Student: The target is a KOW domain-containing protein from a marine sediment metagenome.

Target sequence: MLEIAPASEFKLRPGMLVLGKVNHTQVPGKISRITRGEVVVDFSGTGYGFTKAMRRRNLQVVLTRKARII

Starting antibody Fv: VH: EVQLQQSGPGLVKPSQTLSLTCAISGDSIRNIIAFWNWIRQSPSRGLEWLGRTFYNSKLNNDYAVSVKSRITINPDTSKNQFSLQLNSVTPEDTAVYYCARLAHDADVEGSPPTLDVWGQGTMVTVSS VL: QAVVTQPASVSGSPGQSITISCTGTSSDVRQMDYISWYQQHPGKAPKLIIYEVTKRPSGISYRFSGSKSGNTASLTISGLQAEDEANYYCSSYAKGLSFGGGTKVTVL

In silico complex, binder last:
């Protein structure tokens, strides 16, 4: 049902749903904030951790209706 | 509307394997923003998370440490179902067993995941 | 090992407000940012009533509200009614899901 695409194809914003790699597993999370070189992703509530700063190249955006607003 | 329908026997003899199935309607087990959980409840232990399966290009499982040596959760993507097997049961495994979805809401940006849909529950008694 | 703790019981009279606490056992207060609350009547599955500390799913009465301060989240039920008599569980994240021990609410 939901598909994914590389984060590089989007103008990222806080609140977007992404898949990020946590302990070798792709896990859904939400963007908390965006810095110059990294994207802070919040995986809280899934049991994989609190937040993690990640490079755009390691993220895939979940293609929701809201994500397509660029 | 998402619904979870449980099936399986309510009586299991000690040392045997407890087996339950949860059928998903209105969503897919391959939903990349969802986790598919088994949770049980007894008077002595309250609500106890047992484990989950989830999809993100492959199927993945996580199990609670307390049952990790005895538990298997088997997703079946073709039937849109997932099962619980708990080996070598004792009377202490007597409980109401629930399946439940932990999911983000795709329509609410910034939402955390929640246990928003639960199966009806299955009372499983382990007794001779 | 409990991640969060709750009182065993709370009681109130019809029309009063009651509050149920959910206290984390870790000094990392971020675990409390994602507290959910579940209501369970006898013989039924738990029902989500509050998520992300303060938010109500669609269909949940405004009489249910949530808050947190430091390492303690609270569920408040205002205008207490007989139907509110149930068990209430908070949950937080850990490896897997963690639930409090539950609080039995009695309406006097």
């Amino acid at each position: 049902m939901l598909e994914i695409a590389p984060a590089s194809e989007f103008k990222l914003r806080p609140g977007m749903l992404v898949l990020g790699k946590v302990n070798h597993t792709q896990v859904p999370g939400k963007i908390s904030r965006i810095t110059r070189g990294e994207v802070v992703v919040d995986f809280s509530g899934t049991g994989y951790g609190f937040t993690k700063a990640m490079r755009r190249r390691n993220l895939q955006v979940v293609l929701t209706r809201k994500a397509r607003i660029i | 509307e998402v619904q979870l329908q449980q099936s399986g026997p309510g009586l299991v003899k000690p040392s045997q394997t407890l087996s339950l199935t949860c059928a998903i309607s209105g969503d897919s087990i391959r939903n990349i923003i969802a986790f598919w959980n088994w949770i049980r409840q007894s008077p002595s232990r309250g609500l106890e998370w047992l484990g989950r399966t989830f999809y993100n290009s492959k199927l993945n499982n996580d199990y609670a440490v307390s049952v990790k040596s005895r538990i298997t959760i088997n997703p079946d993507t073709s039937k849109n179902q997932f099962s619980l097997q708990l080996n070598s049961v004792t009377p202490e495994d007597t409980a109401v067993y629930y399946c439940a979805r932990l999911a983000h809401d795709a329509d609410v940006e910034g939402s955390p995941p929640t246990l928003d849909v639960w199966g009806q529950g299955t009372m499983v008694t382990v007794s001779s | 090992q409990a991640v969060v703790t709750q009182p065993a019981s709370v009681s109130g009279s019809p029309g009063q407000s009651i509050t149920i606490s959910c206290t984390g056992t870790s000094s990392d207060v971020r675990q409390m940012d994602y507290i959910s609350w579940y209501q369970q009547h006898p013989g039924k599955a738990p029902k989500l009533i509050i998520y992300e500390v303060t938010k109500r799913p669609s269909g949940i009465s405004y009489r249910f509200s949530g808050s947190k301060s430091g390492n303690t989240a609270s569920l408040t039920i205002s205008g207490l009614q007989a139907e509110d008599e149930a068990n209430y569980y908070c949950s937080s994240y850990a490896k897997g899901l963690s639930f409090g021990g539950g609080t039995k609410v009695t309406v006097l």

Tutor: All the structures and effects on binding discussed here are computed, not measured.

Student: Numbering each chain sequentially, the first trial is VH H104T + VL Y34R. H104, in CDR-H3, packs on target L17 and P28, while Y34, in CDR-L1, hydrogen bonds to target D42 and touches S44. What happens?

Tutor: The pair ranks worse, so the starting design remains the reference. R34 forms a salt bridge with D42, but T104 no longer reaches P28, and VH G110 loses its backbone hydrogen bonds to target G15 and K30. Those losses may outweigh the new charge pair, though neither mutation can be blamed alone.

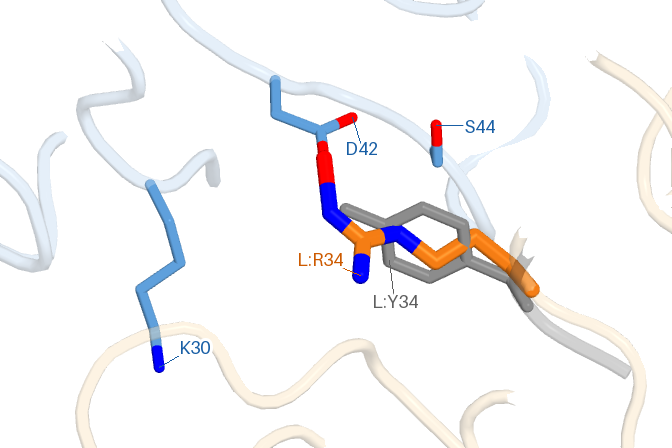
VL Y34R near target K30, D42 and S44, with the old side chain gray, the new one orange and target residues blue. Each close-up shows one of several predicted models, with close polar atoms joined by dashes; the discussion ignores those that don't recur across predictions.

Student: What about VL Q31Y? This CDR-L1 glutamine rests against target F50.

Tutor: Predicted binding is stronger, and this becomes the reference. Y31 keeps the F50 contact, while VL D28 and Y93 lose theirs. An aromatic ring probably suits the phenylalanine better than a polar amide does.

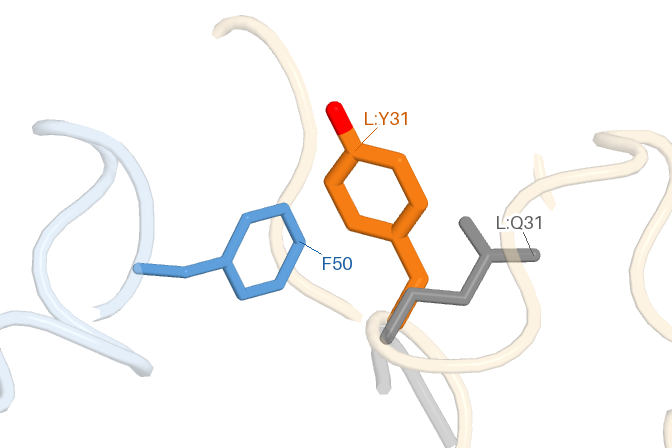
VL Q31Y beside target F50.

Student: VH F35, in CDR-H1, sits on target P28 and T46. How does F35W fare?

Tutor: It is expected to be a much weaker binder. W35 touches the same residues, and VL Y93 even gains a backbone hydrogen bond to target G45. The contacts don't explain the drop, though the larger ring may fit this space poorly.

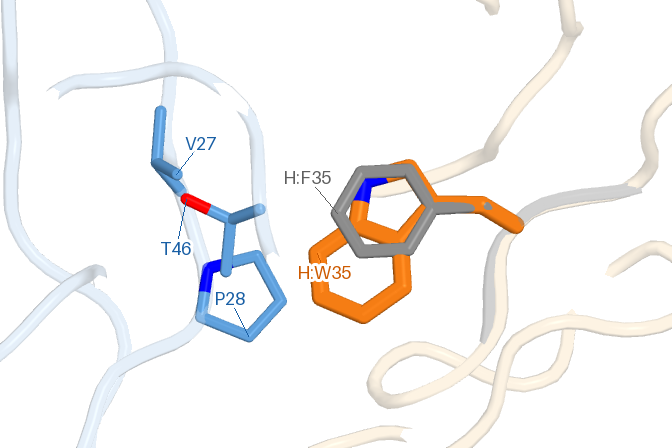
VH F35W with target V27, P28 and T46.

Student: Next is VH P112T + VL Y93P. P112, in CDR-H3, only grazes target K30, and Y93, in CDR-L3, lies against target G45.

Tutor: The ranking is about the same, and the reference stays. Both new residues touch G45, and P93 also meets target S44. The pose shifts, with VH I32 and I33 leaving target L2 for L19, so gains and losses may cancel.

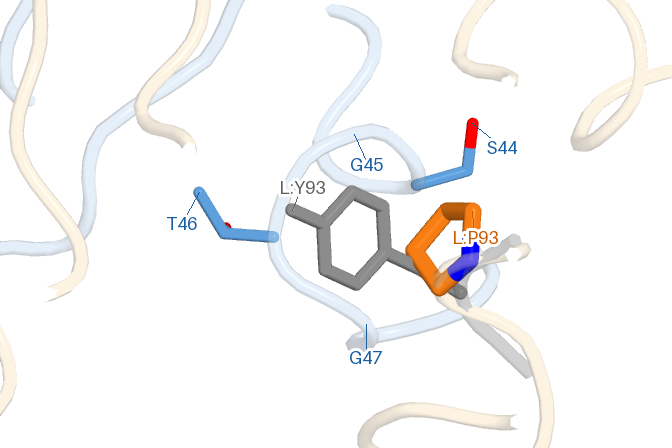
VL Y93P with target S44, G45, T46 and G47, the old binder overlaid on the new pose.

Student: And VH P113L, where the CDR-H3 proline contacts target G45?

Tutor: Predicted binding hardly changes, so it is not kept. Leucine extends the contact to target T46, while VH H104 slips off target P28. There seems to be room for it, but no net reward.

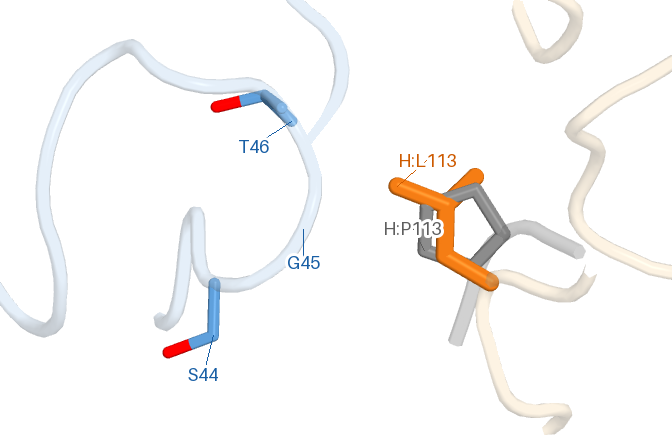
VH P113L alongside target S44, G45 and T46.

Student: In CDR-H2, VH R52 hydrogen bonds to the backbone of target T46. What does R52S do?

Tutor: The modelled interface deteriorates. Serine makes no lasting contact with the target, and both VH F54 and D62 lose hold of target Y48. The long arginine probably anchors this target loop for its neighbours as well.

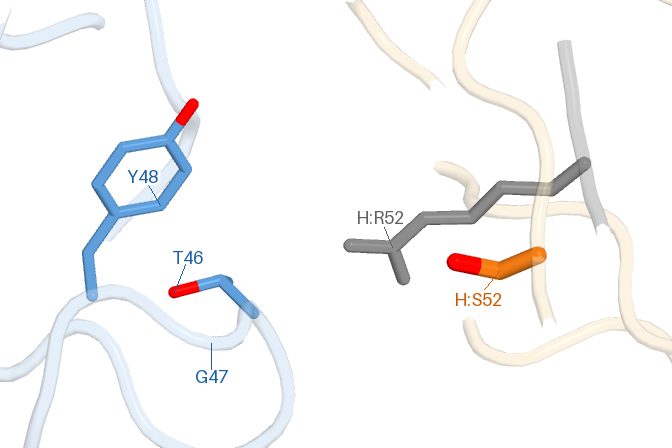
VH R52S facing target T46, G47 and Y48.

Student: VH G110, in CDR-H3, uses its backbone to hydrogen bond with the target's G15 backbone and with K30. What about G110S?

Tutor: That ranks worse. The K30 bond survives, but the G15 bond goes, as does the packing of VH E109 on G15. Glycine can adopt backbone shapes that other residues find costly, and this close approach may need one.

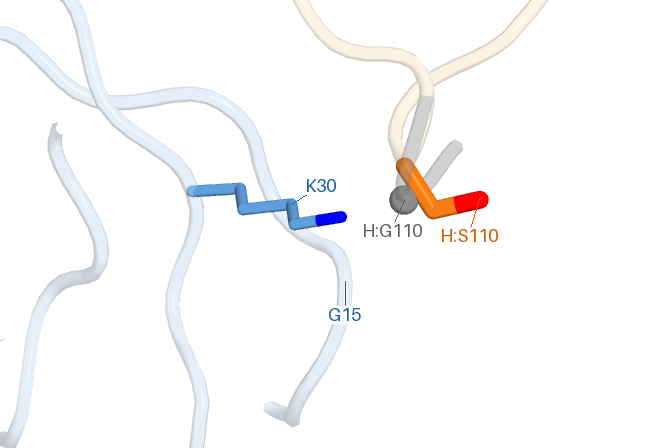
VH G110S near target G15 and K30.

Student: Now VH N31Y + I32F, both in CDR-H1. N31 just brushes target L2, and I32 packs against L2 and V62.

Tutor: Predicted binding is far weaker. Yet Y31 settles on L2, and F32 adds target I4 and L19 to the old partners. The contacts give no reason for the loss. Bulky rings might strain the loop, but the two mutations can't be separated here.

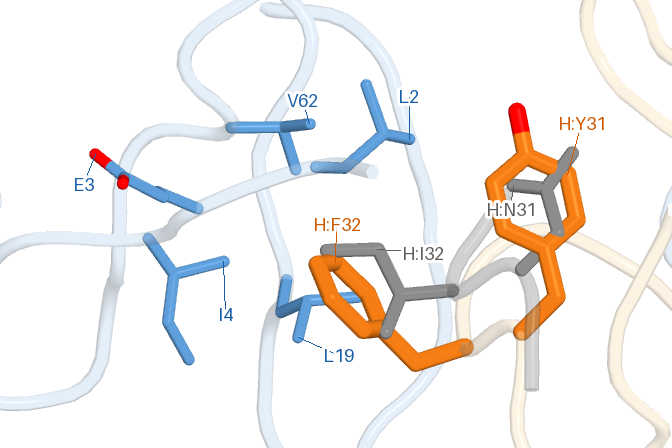
VH N31Y + I32F with target L2, E3, I4, L19 and V62.

Student: What does VH G110R do at the glycine whose backbone bonds to target G15 and K30?

Tutor: It is expected to be a weaker binder. Arginine reaches the backbone of target S32 but gives up the glycine's bonds. Other CDR-H3 residues take over at K30, and VL E52 loses its salt bridge to that lysine. With both serine and arginine losing the G15 bond, any side chain here may disturb the loop.

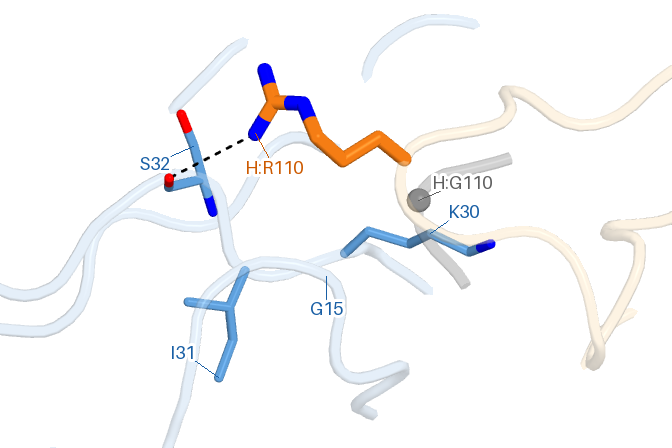
VH G110R with target G15, K30, I31 and S32.

Student: VH F54, in CDR-H2, lies against target T25 and Y48. How does F54H compare?

Tutor: It ranks below the reference. Histidine leaves both partners and only skims target Q26, V27 and P28. The smaller, more polar ring presumably cannot replace phenylalanine's hydrophobic packing.

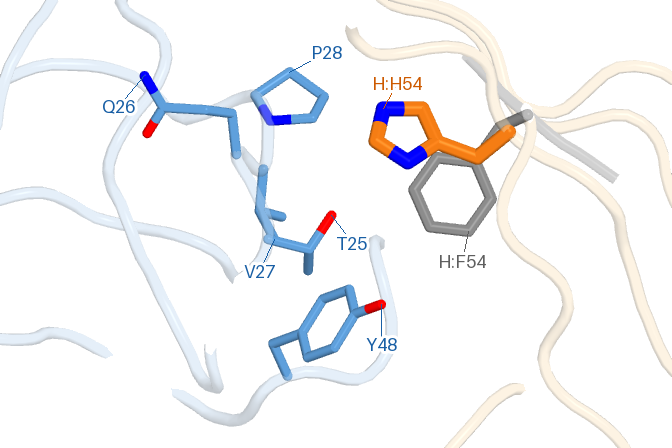
VH F54H among target T25, Q26, V27, P28 and Y48.

Student: What about VH P112Q, at the proline that makes only slight contact with target K30?

Tutor: Predicted binding weakens. Q112 touches target S44, but the salt bridge from VL E52 to K30 disappears. Proline's rigidity may help shape the loop. However, threonine alongside VL Y93P was tolerated, so the problem could be specific to glutamine.

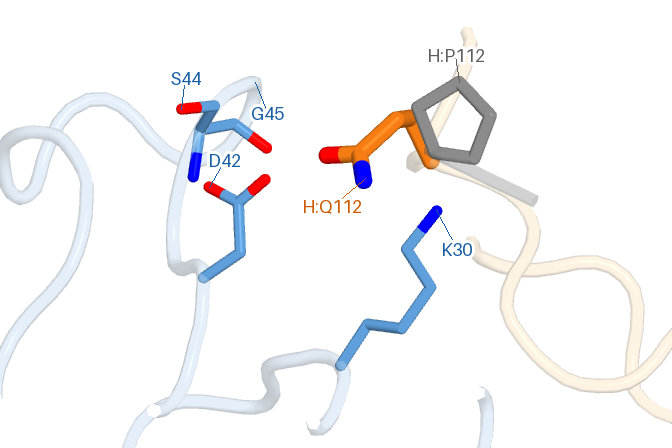
VH P112Q near target K30, D42, S44 and G45.

Student: VH N56, in CDR-H2, packs on target Q26 and hydrogen bonds to its backbone. What comes of N56T?

Tutor: The modelled interface improves, making this the new reference. Threonine preserves both interactions and also reaches target L19, while VH S57 now packs on Q26 and VH D62 on target Y48. Threonine's hydroxyl and methyl likely suit a spot where polar backbone lies beside a leucine.

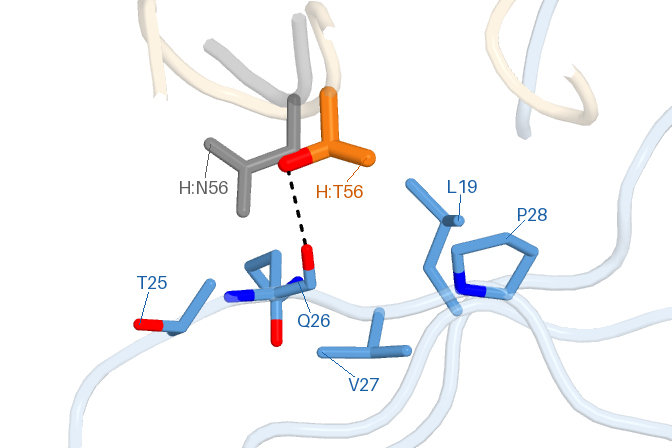
VH N56T with target L19, T25, Q26, V27 and P28.

Student: Then there is VL Y34S, at the tyrosine that hydrogen bonds to target D42 and touches S44.

Tutor: It ranks about level with the reference and is not adopted. Serine loses both contacts and merely grazes target G45, while VH P113 picks up target T46. The D42 bond apparently contributes little, perhaps because water can replace it.

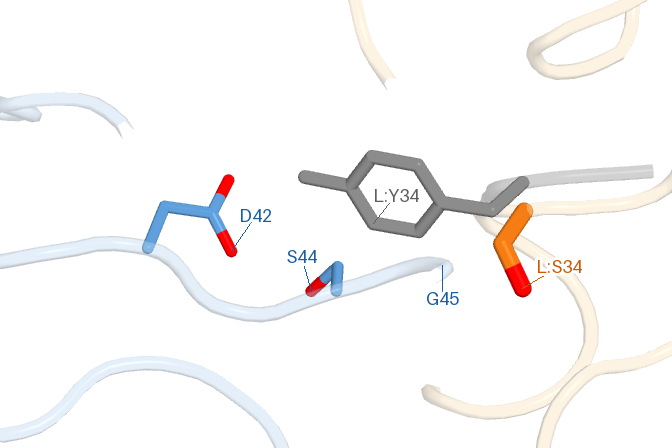
VL Y34S with target D42, S44 and G45.

Student: VH S28, in CDR-H1, scarcely meets target M1. What happens with S28P?

Tutor: Predicted binding is essentially unchanged, and the reference stands. Proline does pack against M1, but a chain terminus is often mobile, so covering it may be worth little.

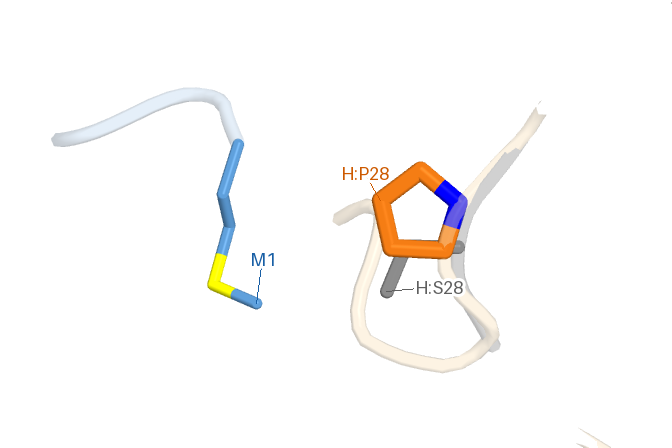
VH S28P beside target M1.

Student: Next is VH T56N + VL R30I. T56 touches target L19 and Q26 and bonds to the Q26 backbone, and R30, in CDR-L1, rests on target F50.

Tutor: This is expected to be a much weaker binder. N56 keeps Q26 but loses L19, I30 finds no stable partner, and VH F54 and D62 lose contacts with target Y48. Undoing N56T presumably accounts for some of the drop. Arginine's reach toward F50 may matter too, but R30I is not tried alone.

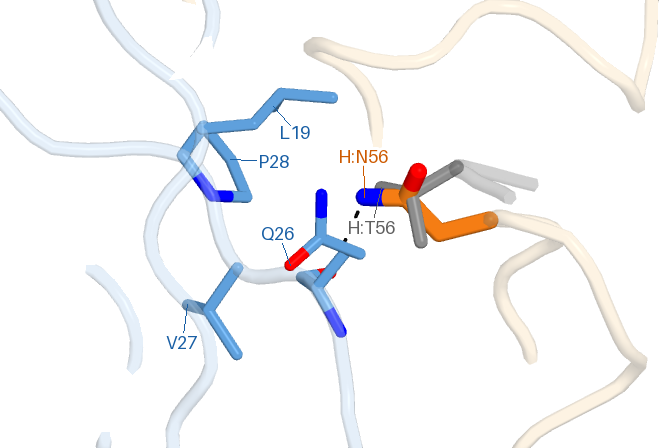
VH T56N with target L19, Q26, V27 and P28.

Student: How about VH S28T + H104Y? S28 has only its glancing contact with target M1, and H104 sits on target L17 and P28.

Tutor: The pair ranks better and becomes the reference. T28 still hardly touches M1. Y104 keeps L17 and P28, adds target G29 and T46, and hydrogen bonds to the P28 backbone, although the VL E52 salt bridge to target K30 is lost. The contacts point toward the tyrosine filling this site more fully, but no trial isolates its effect.

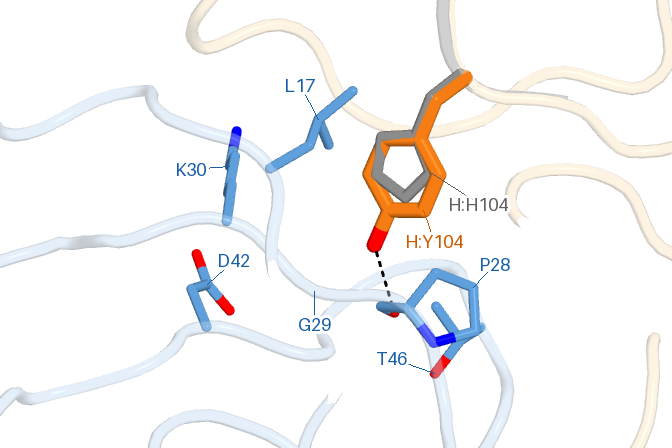
VH H104Y with target L17, P28, G29, K30, D42 and T46.

Student: VH I33, in CDR-H1, packs against target L2, L17 and V62. What does I33D do?

Tutor: The modelled interface deteriorates sharply. Aspartate abandons that hydrophobic patch for a salt bridge with target R68. In CDR-H3, VH E109 loses its salt bridge to target R13, and VH G110 its bond to target G15. The new charge pair seems a poor trade for nonpolar packing.

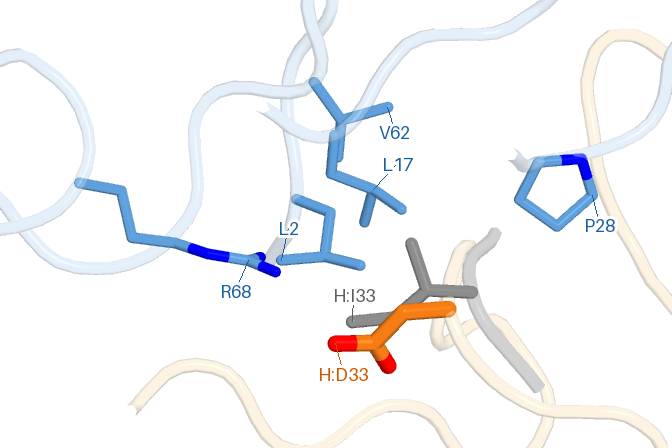
VH I33D with target L2, L17, P28, V62 and R68.

Student: And VH N31R, at the asparagine that lightly touches target L2?

Tutor: It ranks far worse. Arginine finds no steady partner, VH I32 and I33 both come off L2, and VH G110 loses its bond to target G15. N31 may support the loop's placement despite touching so little. That would also fit the earlier result with N31Y + I32F.

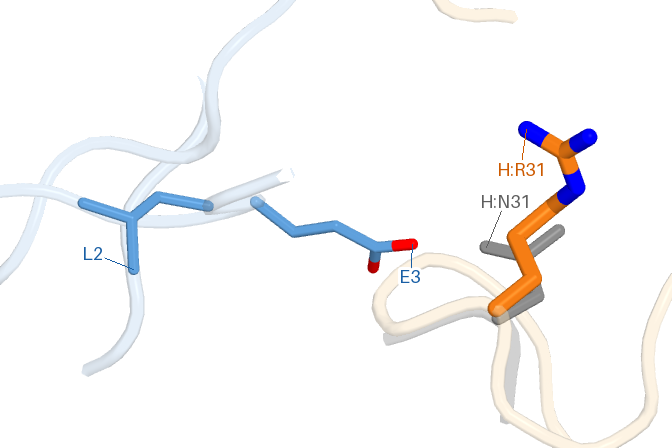
VH N31R near target L2 and E3.

Student: Which design comes out best overall?

Tutor: The one carrying VH S28T + N56T + H104Y and VL Q31Y. It ranks far better than the start, and its interface is predicted with confidence.

Final sequence: VH: EVQLQQSGPGLVKPSQTLSLTCAISGDTIRNIIAFWNWIRQSPSRGLEWLGRTFYTSKLNNDYAVSVKSRITINPDTSKNQFSLQLNSVTPEDTAVYYCARLAYDADVEGSPPTLDVWGQGTMVTVSS VL: QAVVTQPASVSGSPGQSITISCTGTSSDVRYMDYISWYQQHPGKAPKLIIYEVTKRPSGISYRFSGSKSGNTASLTISGLQAEDEANYYCSSYAKGLSFGGGTKVTVL

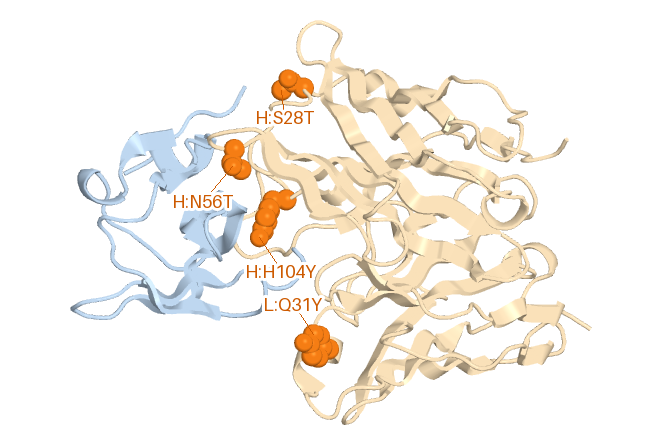
The final complex, with the target pale blue, the binder pale orange and side chains that differ from the start as orange spheres.

Student: So what does this target want from a binder?

Tutor: The predictions favor hydrophobic packing supported by hydrogen bonds to the target's backbone. VH I32 and I33 cover the patch formed by target L2, L17 and V62, and position 33 appears to need a nonpolar side chain. Aromatic rings suit several sites: VH F35 on target P28 and T46, VH F54 on target T25 and Y48, and VL Y31 on target F50, with VL R30 alongside. VH Y104, adopted together with S28T, spans target L17, P28, G29 and T46.

For the backbone bonds, the predictions favor a long arginine at VH 52 to reach target T46, threonine at VH 56 to bond with target Q26 while touching L19, and glycine at VH 110 to approach target G15. VH 28, VH 113 and VL 34 tolerate the substitutions tried singly, without gain.

The predictions argue against tryptophan at VH 35, a short residue at VH 52, histidine at VH 54, side chains at VH 110 and glutamine at VH 112. They also disfavor extra bulk around VH 31 and 32, and trading the hydrophobic packing of VH 33 for a salt bridge.